Designing a minibinder for a Legionella NadR/Ttd14 AAA domain protein

The target is a NadR/Ttd14 AAA domain-containing protein from Legionella, possibly a single domain of it. The site combines a strand, the loop after it and the last helix, with charged residues bordering a nonpolar surface.

Target sequence: MVADLMLCTNFFIFTGGPGSGKTAVLNELNTWGYLTVSEVARSIIQKQQADGGDAIHTGNRKAFRDLMLEQSIADYCKMQSEEKIVFFDRGIPDLYGYSKAFCGEASKEVNEAVGRFRYNKTVFIFPPWPEIYENDDERQQDYQEALQTYYAVKEGYFDCGYVLLEVPKCPIKDRANFIFQMISKNG

Starting minibinder, 91 residues: MRRRKTIPEELNELDKRAAKIAEKILEEIGKIEDPEKGFRRAMELLRKLPADKAYQENVEAILKMSGDGKDAEKALELFKIYAKFFVKAYR

Structure prediction before any mutation:
Amino acid sequence: MVADLMLCTNFFIFTGGPGSGKTAVLNELNTWGYLTVSEVARSIIQKQQADGGDAIHTGNRKAFRDLMLEQSIADYCKMQSEEKIVFFDRGIPDLYGYSKAFCGEASKEVNEAVGRFRYNKTVFIFPPWPEIYENDDERQQDYQEALQTYYAVKEGYFDCGYVLLEVPKCPIKDRANFIFQMISKNG
Amino acid sequence: MRRRKTIPEELNELDKRAAKIAEKILEEIGKIEDPEKGFRRAMELLRKLPADKAYQENVEAILKMSGDGKDAEKALELFKIYAKFFVKAYR
């Protein structure tokens, strides 16, 4: 089992709940020349909708999880030979939290994958923005759900042995600079 | 009648208070040339920040990134980076 352990300390995960600005910061770092890997859910949902499948977050959640795991492993392995820094928009440990929140428990395959495919220990977590949820009852419910997702993902990463560093709620370029400086001094 | 603060309002107020304290910490440790003294003083002042679990967890993460604080120069540099951006975000 441990003979198949993969550790890529040049792989840094961005995680968090919805409404966090995570993808915008990842895109900014890409314009700076960093390699980036997009989250897997959107392309899976688009393909399922095109093919008439129901393996999506509002349908067959276990099938959706399984497709996300398969693609996440494929993305990890595709980048494995890369020596430069790679930023991942979510990682395999996100599926640990997703499985517990929406599928009852993590599958054997998810548990094996989070142990086998390891990223840099430092994970950047993006909090939801409270200002976009103020003064609206439906917005307040959406914020509570975003917070619940954020804490579920956060707990999942802790359980998988990662160290989380919360990205301050700065403008996009400042957030990218924060990440750059933290990685540069850590190394 | 005074209304209850929402959860986002309470979190925002804690962050603003923490940012004022973080700004004072940056000012004080910027006057200290010895990295060991600077790190120790920064840790003393950080314990006085308002209880914000995410903030406290970031301090713990920085310590883990610096050999649990054994590399005081690295710990201080990482904390200065975090505090600078924290102040910018929440003042």
């Amino acid at each position: 089992m441990v003979a198949d352990l993969m550790l890529c300390t040049n792989f840094f995960i961005f995680t968090g709940g919805p409404g966090s600005g995570k993808t915008a910061v990842l895109n900014e770092l890409n314009t700076w020349g960093y390699l980036t890997v997009s989250e897997v859910a959107r392309s899976i949902i688009q393909k399922q909708q095109a093919d008439g499948g129901d393996a999506i977050h509002t349908g067959n959640r276990k099938a959706f999880r399984d497709l996300m795991l398969e693609q996440s492993i494929a993305d990890y392995c595709k980048m494995q030979s890369e020596e430069k820094i790679v930023f991942f928009d979510r990682g395999i440990p996100d599926l640990y939290g997703y499985s517990k929140a929406f599928c009852g428990e993590a599958s054997k395959e998810v548990n094996e994958a989070v142990g086998r495919f390891r990223y840099n220990k430092t994970v950047f977590i993006f909090p939801p923005w409270p200002e976009i949820y103020e003064n609206d009852d439906e917005r307040q419910q959406d914020y509570q759900e975003a917070l619940q997702t954020y804490y579920a993902v956060k707990e999942g990463y802790f359980d998988c042995g990662y160290v989380l560093l919360e990205v301050p709620k700065c403008p996009i370029k400042d957030r990218a600079n924060f990440i750059f400086q933290m990685i540069s001094k850590n190394g | 009648m005074r209304r209850r603060k929402t959860i986002p309002e309470e979190l925002n107020e804690l962050d603003k208070r923490a940012a004022k304290i973080a700004e004072k910490i940056l000012e004080e440790i910027g006057k200290i040339e010895d990295p060991e003294k600077g790190f120790r003083r920064a840790m003393e002042l950080l314990r006085k920040l308002p209880a914000d679990k995410a903030y406290q967890e970031n301090v713990e993460a920085i310590l883990k990134m610096s050999g649990d604080g054994k590399d005081a120069e690295k710990a201080l540099e990482l904390f200065k980076i975090y505090a600078k951006f924290f102040v910018k975000a929440y003042r």

At the start, the binder's third helix lies against target Val163, Leu165 and Glu166. Its fourth helix runs along target Pro168, Asp174, Phe178 and Met182, while its first reaches target Pro130 and Tyr143.

Every structure and outcome here is a computed prediction, not a laboratory measurement. Each step makes its changes to the binder, starting from the best design so far.

1. What happens on changing methionine 65 to leucine and phenylalanine 85 to lysine? Result: Predicted binding is greatly reduced. Binder Met65 rested on target Thr122 and Met182, and binder Phe85 on target Cys170 and Phe178. The variant cannot be placed reliably, so its contacts are unknown. A charge may suit the ring's partly nonpolar site poorly, though either change could be responsible.

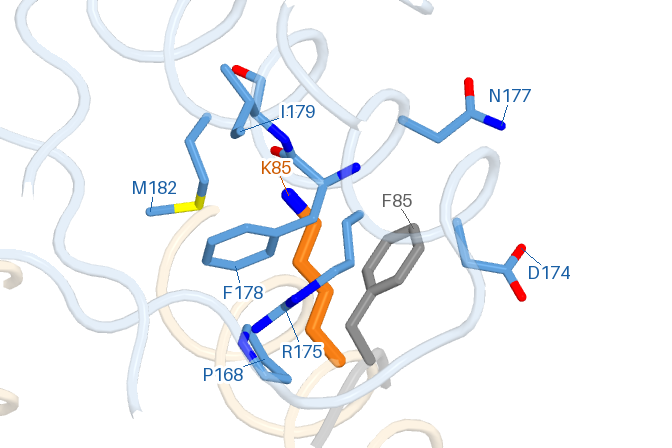
Phenylalanine 85 to lysine, overlaid on the earlier pose near target Asp174 and Phe178, with the old side chain gray, the new one orange and target residues blue. Here and below, any dashes link polar atoms that lie close in one sampled model; only those that persist from model to model count as bonds in the text.

2. How does the design fare with lysine 74 to arginine and phenylalanine 85 to tyrosine? Result: It ranks higher, and both changes are carried forward. Binder Arg74 keeps the lysine's hydrogen bonds to target Asn186. Binder Tyr85 preserves the ring's packing against target Cys170 and Phe178 and adds a hydrogen bond to target Gln181. That extra bond is a plausible reason, although the two changes are not tested separately.

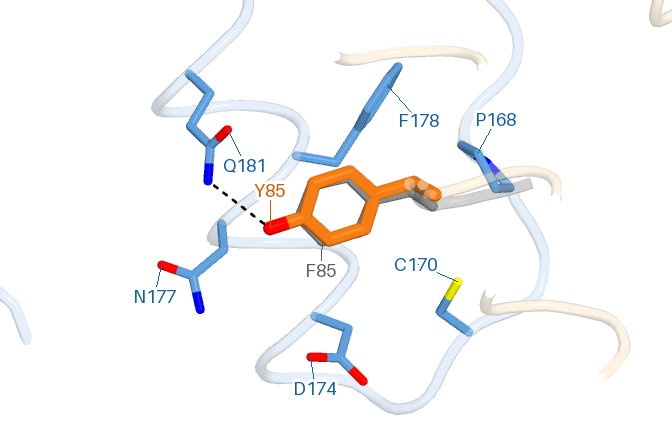
Phenylalanine 85 to tyrosine, with target Cys170, Phe178 and Gln181.

3. What follows from asparagine 58 to tyrosine and isoleucine 81 to glycine? Result: The variant ranks much lower, with no dependable binding arrangement. Binder Asn58 hydrogen-bonded to the backbone of target Glu166, where a bulky ring may not fit. Binder Ile81 covered target Phe178 and Met182; glycine has no side chain to do so and tends to destabilize helices.

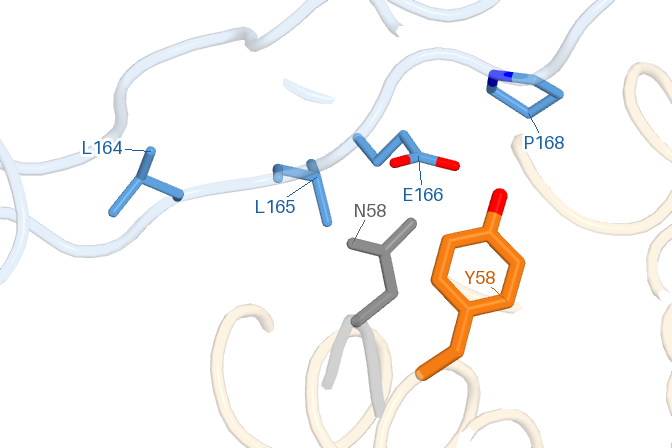
Asparagine 58 to tyrosine, overlaid on the earlier pose near target Leu165 and Glu166.

4. What do isoleucine 81 to valine and phenylalanine 86 to alanine do? Result: They sharply reduce predicted binding. Binder Val81 still meets target Phe178 and Met182 but no longer reaches target Lys185. Binder position 86 only grazes target Pro168 with either side chain. These small contact differences do not explain so large a drop.

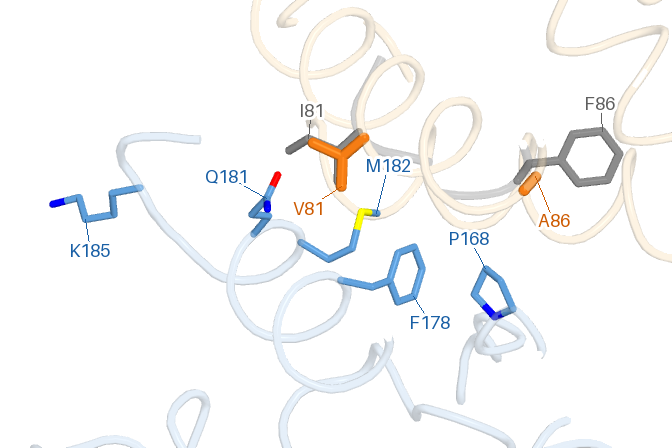
Isoleucine 81 to valine and phenylalanine 86 to alanine, with target Pro168, Phe178 and Met182.

5. What about isoleucine 81 to glutamine with phenylalanine 86 to tryptophan? Result: This pair ranks far lower. Binder Trp86 settles against target Pro168, but binder Gln81 touches only target Gln181, giving up target Phe178, Met182 and Lys185. A polar amide is probably a poor substitute for isoleucine on this largely oily surface.

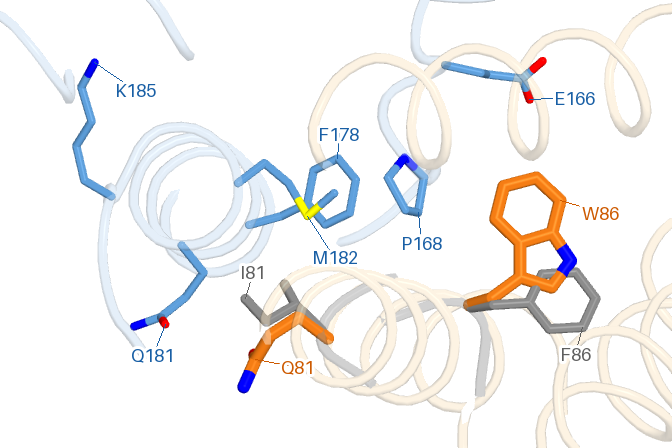
Isoleucine 81 to glutamine and phenylalanine 86 to tryptophan, with target Pro168, Gln181 and Met182.

6. How do methionine 65 to histidine and isoleucine 81 to valine compare? Result: Predicted binding is much reduced. Binder His65 hydrogen-bonds to target Thr122 and the backbone of target Met182, but loses methionine's packing on target Leu165, Met182 and Asn186. Binder Val81 misses target Phe178 and Lys185. The new polar bonds apparently cannot repay the lost packing.

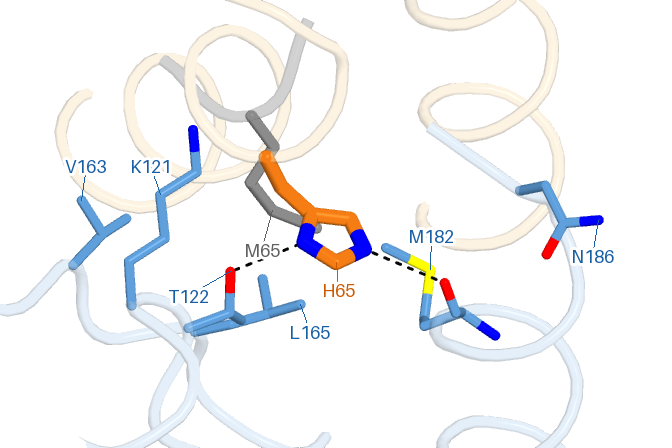
Methionine 65 to histidine, with target Thr122, Leu165 and Met182.

7. Where do arginine 74 to glutamine and alanine 89 to tyrosine leave the design? Result: It ranks lower. Binder Gln74 bonds to the target backbone but loses the hydrogen bond to the side chain of target Asn186. Binder Tyr89 leaves target Lys169 for target Cys170, Pro171 and Asp174, hydrogen-bonding to the last. Elsewhere, binder Tyr82 loses target Pro168, so the added bulk may disturb neighboring packing.

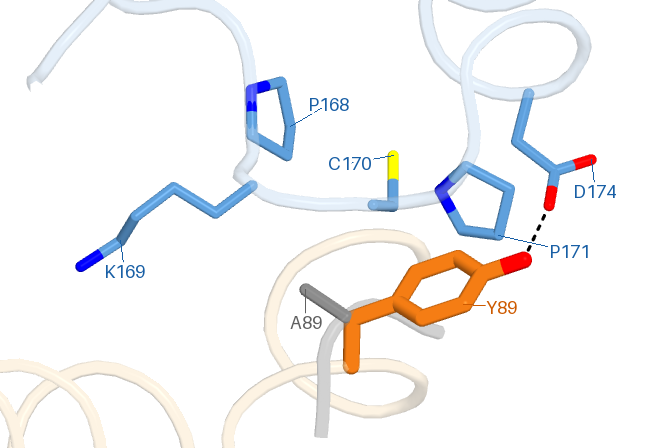
Alanine 89 to tyrosine, with target Cys170, Pro171 and Asp174.

8. What is the effect of glutamate 57 to arginine and glutamate 77 to tyrosine? Result: Predicted binding is strongly reduced. Binder Glu57 formed a salt bridge with target Lys154; arginine puts two positive charges together, and the binder shifts. Binder position 77 has little target contact before or after, which makes repulsion the likelier explanation.

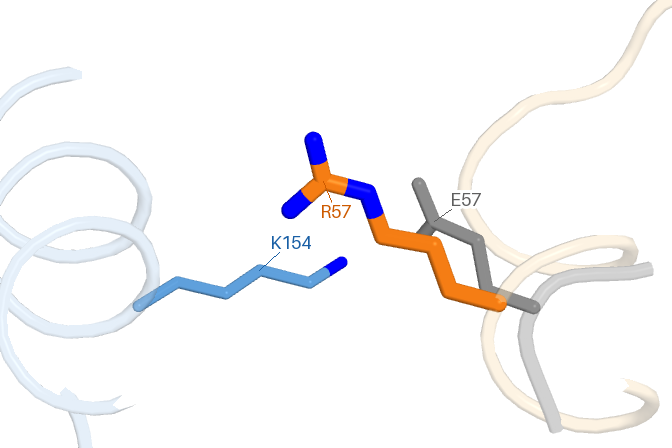
Glutamate 57 to arginine, with target Lys154.

9. What comes of leucine 78 to valine and lysine 88 to methionine? Result: The design ranks much lower. The shorter binder Val78 keeps target Met182 but loses target Lys185. Binder Met88 lies against target Cys170 and Asp174, yet it cannot form lysine's salt bridge with that aspartate. Both losses may contribute.

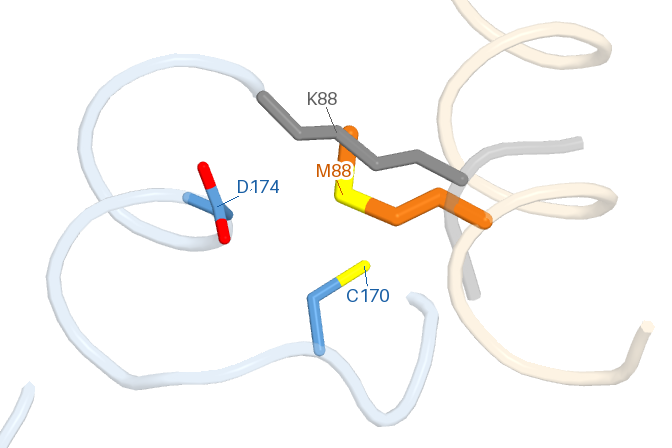
Lysine 88 to methionine, with target Cys170 and Asp174.

10. How does the binder respond to proline 8 to tryptophan and glutamate 57 to aspartate? Result: Predicted binding is reduced. Binder Trp8 stays on target Pro130 but trades target Tyr143 for target Glu134. Binder Asp57 retains the salt bridge to target Lys154, while binder Met65 loses target Leu165. The contacts do not single out a cause.

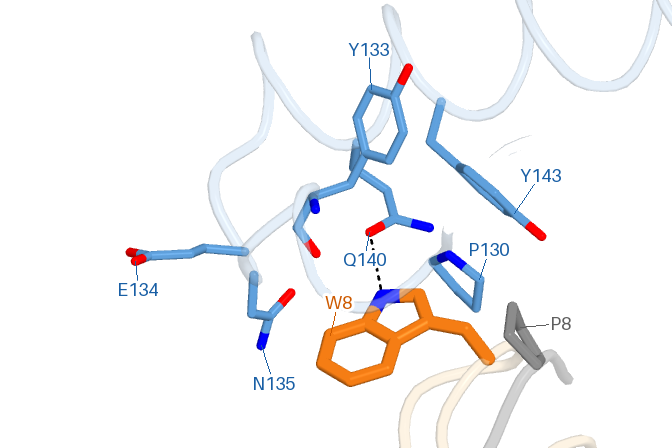
Proline 8 to tryptophan, with target Pro130, Glu134 and Tyr143.

11. What happens with proline 8 to glutamate and alanine 54 to glutamine? Result: Predicted binding is improved, and both changes join the best design so far. Binder Glu8 keeps contact with target Tyr143, adding a salt bridge to target Arg139 and a hydrogen bond to target Gln140. In a binder loop, Gln54 hydrogen-bonds to target Lys154 and rests on target Glu166, which alanine scarcely reached. Both side chains seem to match their polar surroundings, but neither can take sole credit.

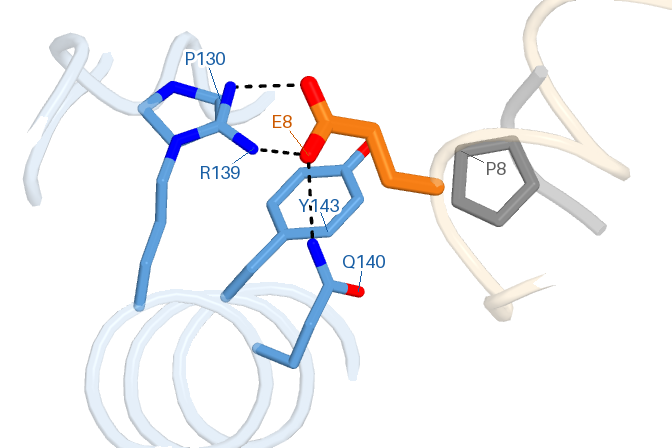
Proline 8 to glutamate, with target Arg139, Gln140 and Tyr143.

12. What do asparagine 58 to arginine and leucine 78 to phenylalanine bring? Result: The variant ranks far lower. Binder Arg58 forms a salt bridge with target Glu166, but gives up the bond to that residue's backbone and the packing on target Leu165. Binder Phe78 extends beyond target Met182 to target Lys185 and Asn186, while binder Glu8 loses its polar bonds. The larger side chains may upset the fit across the interface.

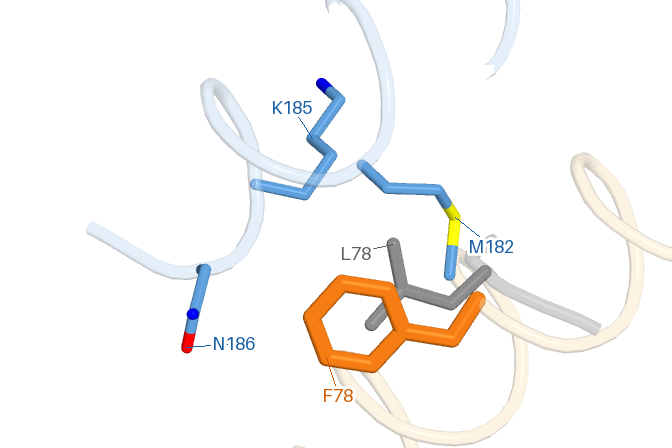
Leucine 78 to phenylalanine, with target Met182, Lys185 and Asn186.

13. How do glutamine 54 to glycine and tyrosine 85 to arginine fare? Result: Predicted binding is greatly reduced, and the binder's placement is uncertain. Glycine removes the side chain that bonded to target Lys154, and arginine replaces the ring that sat against target Phe178. Either loss could matter.

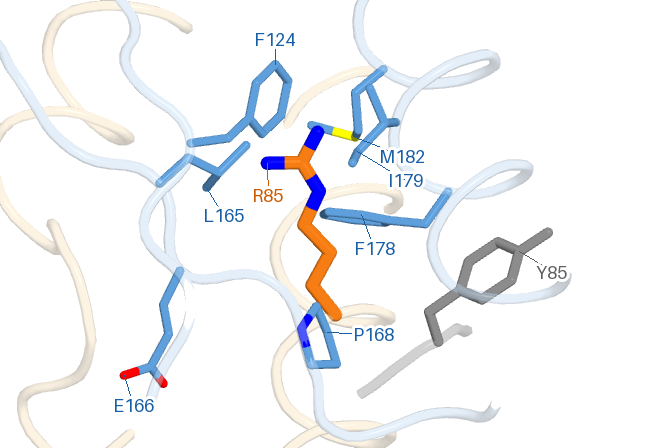
Tyrosine 85 to arginine, overlaid on the earlier pose near target Pro168 and Phe178.

14. What follows from glutamate 57 to aspartate and alanine 61 to valine? Result: The design ranks much lower. Binder Asp57 makes a salt bridge with target Lys154, which glutamate only brushes in the best design so far. Binder Val61 adds target Leu164 to alanine's contacts with target Val163 and Leu165. However, binder Ile62 loses target Leu165 and binder Glu8 loses its salt bridge, so crowding against the strand is a possible cause.

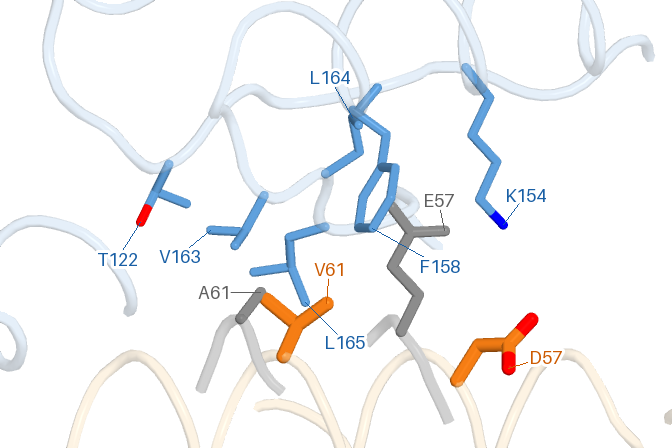
Alanine 61 to valine and glutamate 57 to aspartate, with target Lys154, Val163 and Leu165.

15. What is the effect of glutamate 57 to glutamine and arginine 74 to glutamate? Result: Predicted binding is sharply reduced. Binder Gln57 gains a hydrogen bond to target Lys154. Binder Glu74 forms a salt bridge with target Lys185, replacing arginine's bond to the backbone of target Ser184. Binder Glu8 loses its bridge to target Arg139, but the local contacts do not account for the size of the drop.

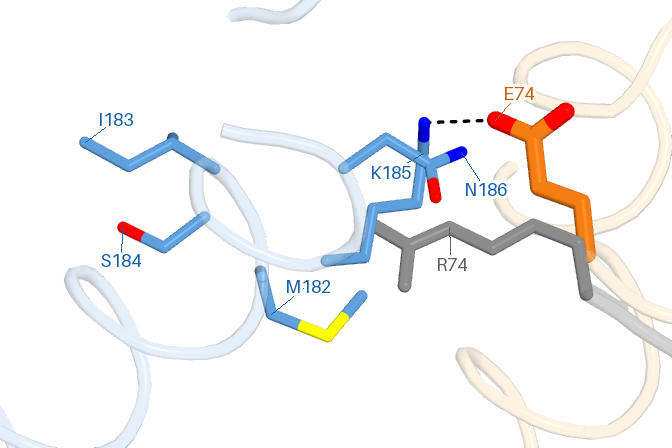
Arginine 74 to glutamate, with target Ser184, Lys185 and Asn186.

16. Where do glutamate 57 to leucine and tyrosine 82 to methionine place the design? Result: It ranks lower. Binder Leu57 finds no lasting partner. Binder Met82 keeps target Pro168 and Phe178, but lacks tyrosine's contact with target Leu165 and its hydrogen bond to the backbone of target Glu166. The binder shifts and its Glu8 disengages, suggesting that the tyrosine helps set the orientation.

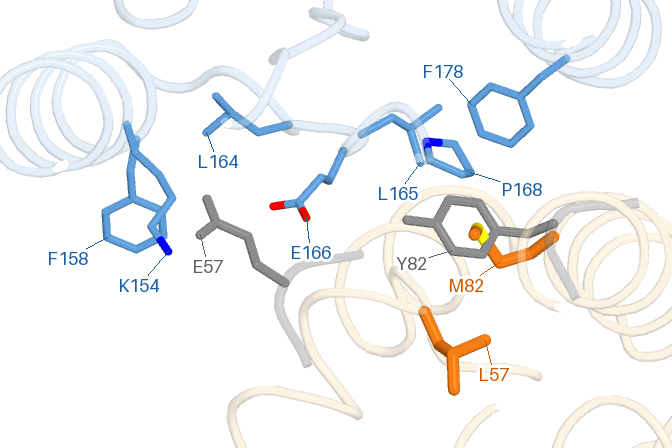
Tyrosine 82 to methionine and glutamate 57 to leucine, with target Lys154, Glu166 and Phe178.

17. What about leucine 78 to methionine with tyrosine 85 to arginine? Result: The pair ranks far lower and yields no trustworthy complex. Binder Leu78 sat on target Met182, and binder Tyr85 on target Cys170 and Phe178. As in steps 1 and 13, a positive side chain replaces the ring, which points to position 85, although a second change is present each time.

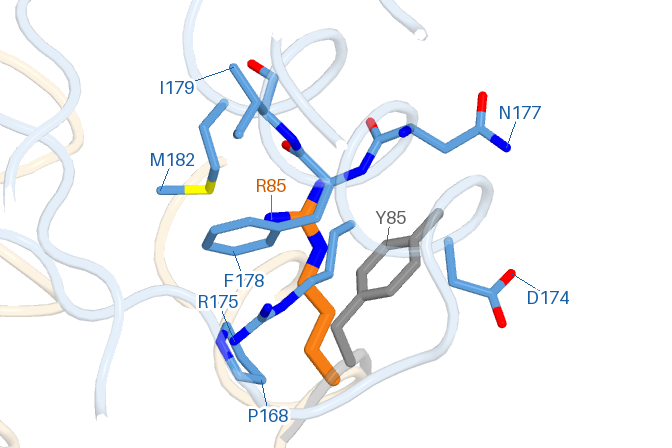
Tyrosine 85 to arginine, overlaid on the earlier pose near target Asp174, Asn177 and Phe178.

18. What comes of glutamate 57 to methionine and tyrosine 90 to phenylalanine? Result: Predicted binding is strongly reduced. Binder Met57 makes fuller contact than glutamate, lying against target Lys154, Phe158 and Glu166. Binder Phe90 loses tyrosine's packing on target Pro168 and Lys169 and its bond to the latter's backbone, and binder Glu8 loses its polar bonds. The tyrosine hydroxyl may help hold the ring against this loop.

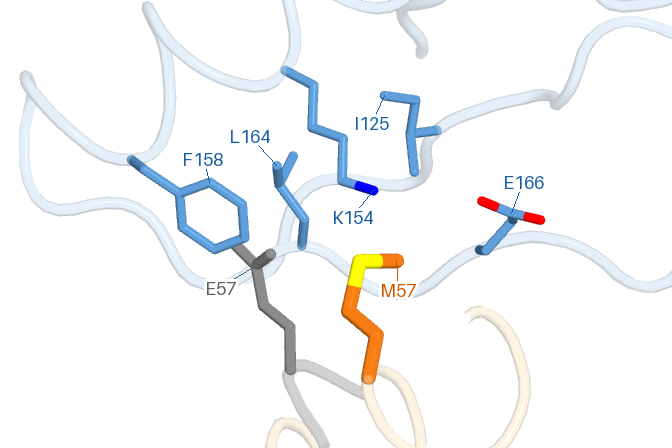
Glutamate 57 to methionine, with target Lys154, Phe158 and Glu166.

The best design overall comes from step 11. It carries proline 8 to glutamate, alanine 54 to glutamine, lysine 74 to arginine and phenylalanine 85 to tyrosine. It ranks far higher than the start, and its interface is predicted with confidence.

Final sequence: MRRRKTIEEELNELDKRAAKIAEKILEEIGKIEDPEKGFRRAMELLRKLPADKQYQENVEAILKMSGDGKDAERALELFKIYAKYFVKAYR

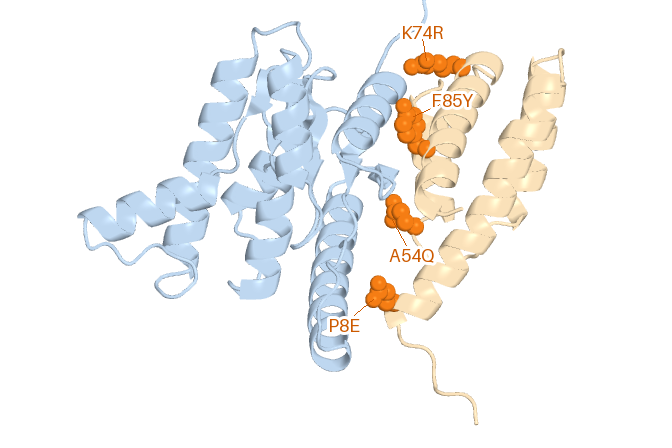
The whole final complex, with the target pale blue, the binder pale orange and side chains that differ from the start as orange spheres.

The predictions favor a nonpolar center, with binder Ile62, Met65, Leu78 and Ile81 around target Met182 and a small binder Ala61 against the target strand. They also favor tyrosines at binder positions 82, 85 and 90, which pack while hydrogen-bonding to target Glu166, Gln181 and Lys169, respectively. A compact amide at binder position 58 suits the backbone of target Glu166.

Around the edge, the predictions favor matched polar partners: binder Glu8 for target Arg139 and Gln140, binder Gln54 for target Lys154, binder Lys88 for target Asp174, and binder Arg74 for the backbone near the target's end.

Because changes come in pairs, advice on single positions is an inference. In the binder, the predictions argue against positive charge at 57 or 85, a smaller or polar side chain at 81, and extra bulk at 58 or 61. Every variant replacing binder Glu57 also ranks lower. Judge each new contact by what happens across the whole interface, since a local gain often comes with losses elsewhere.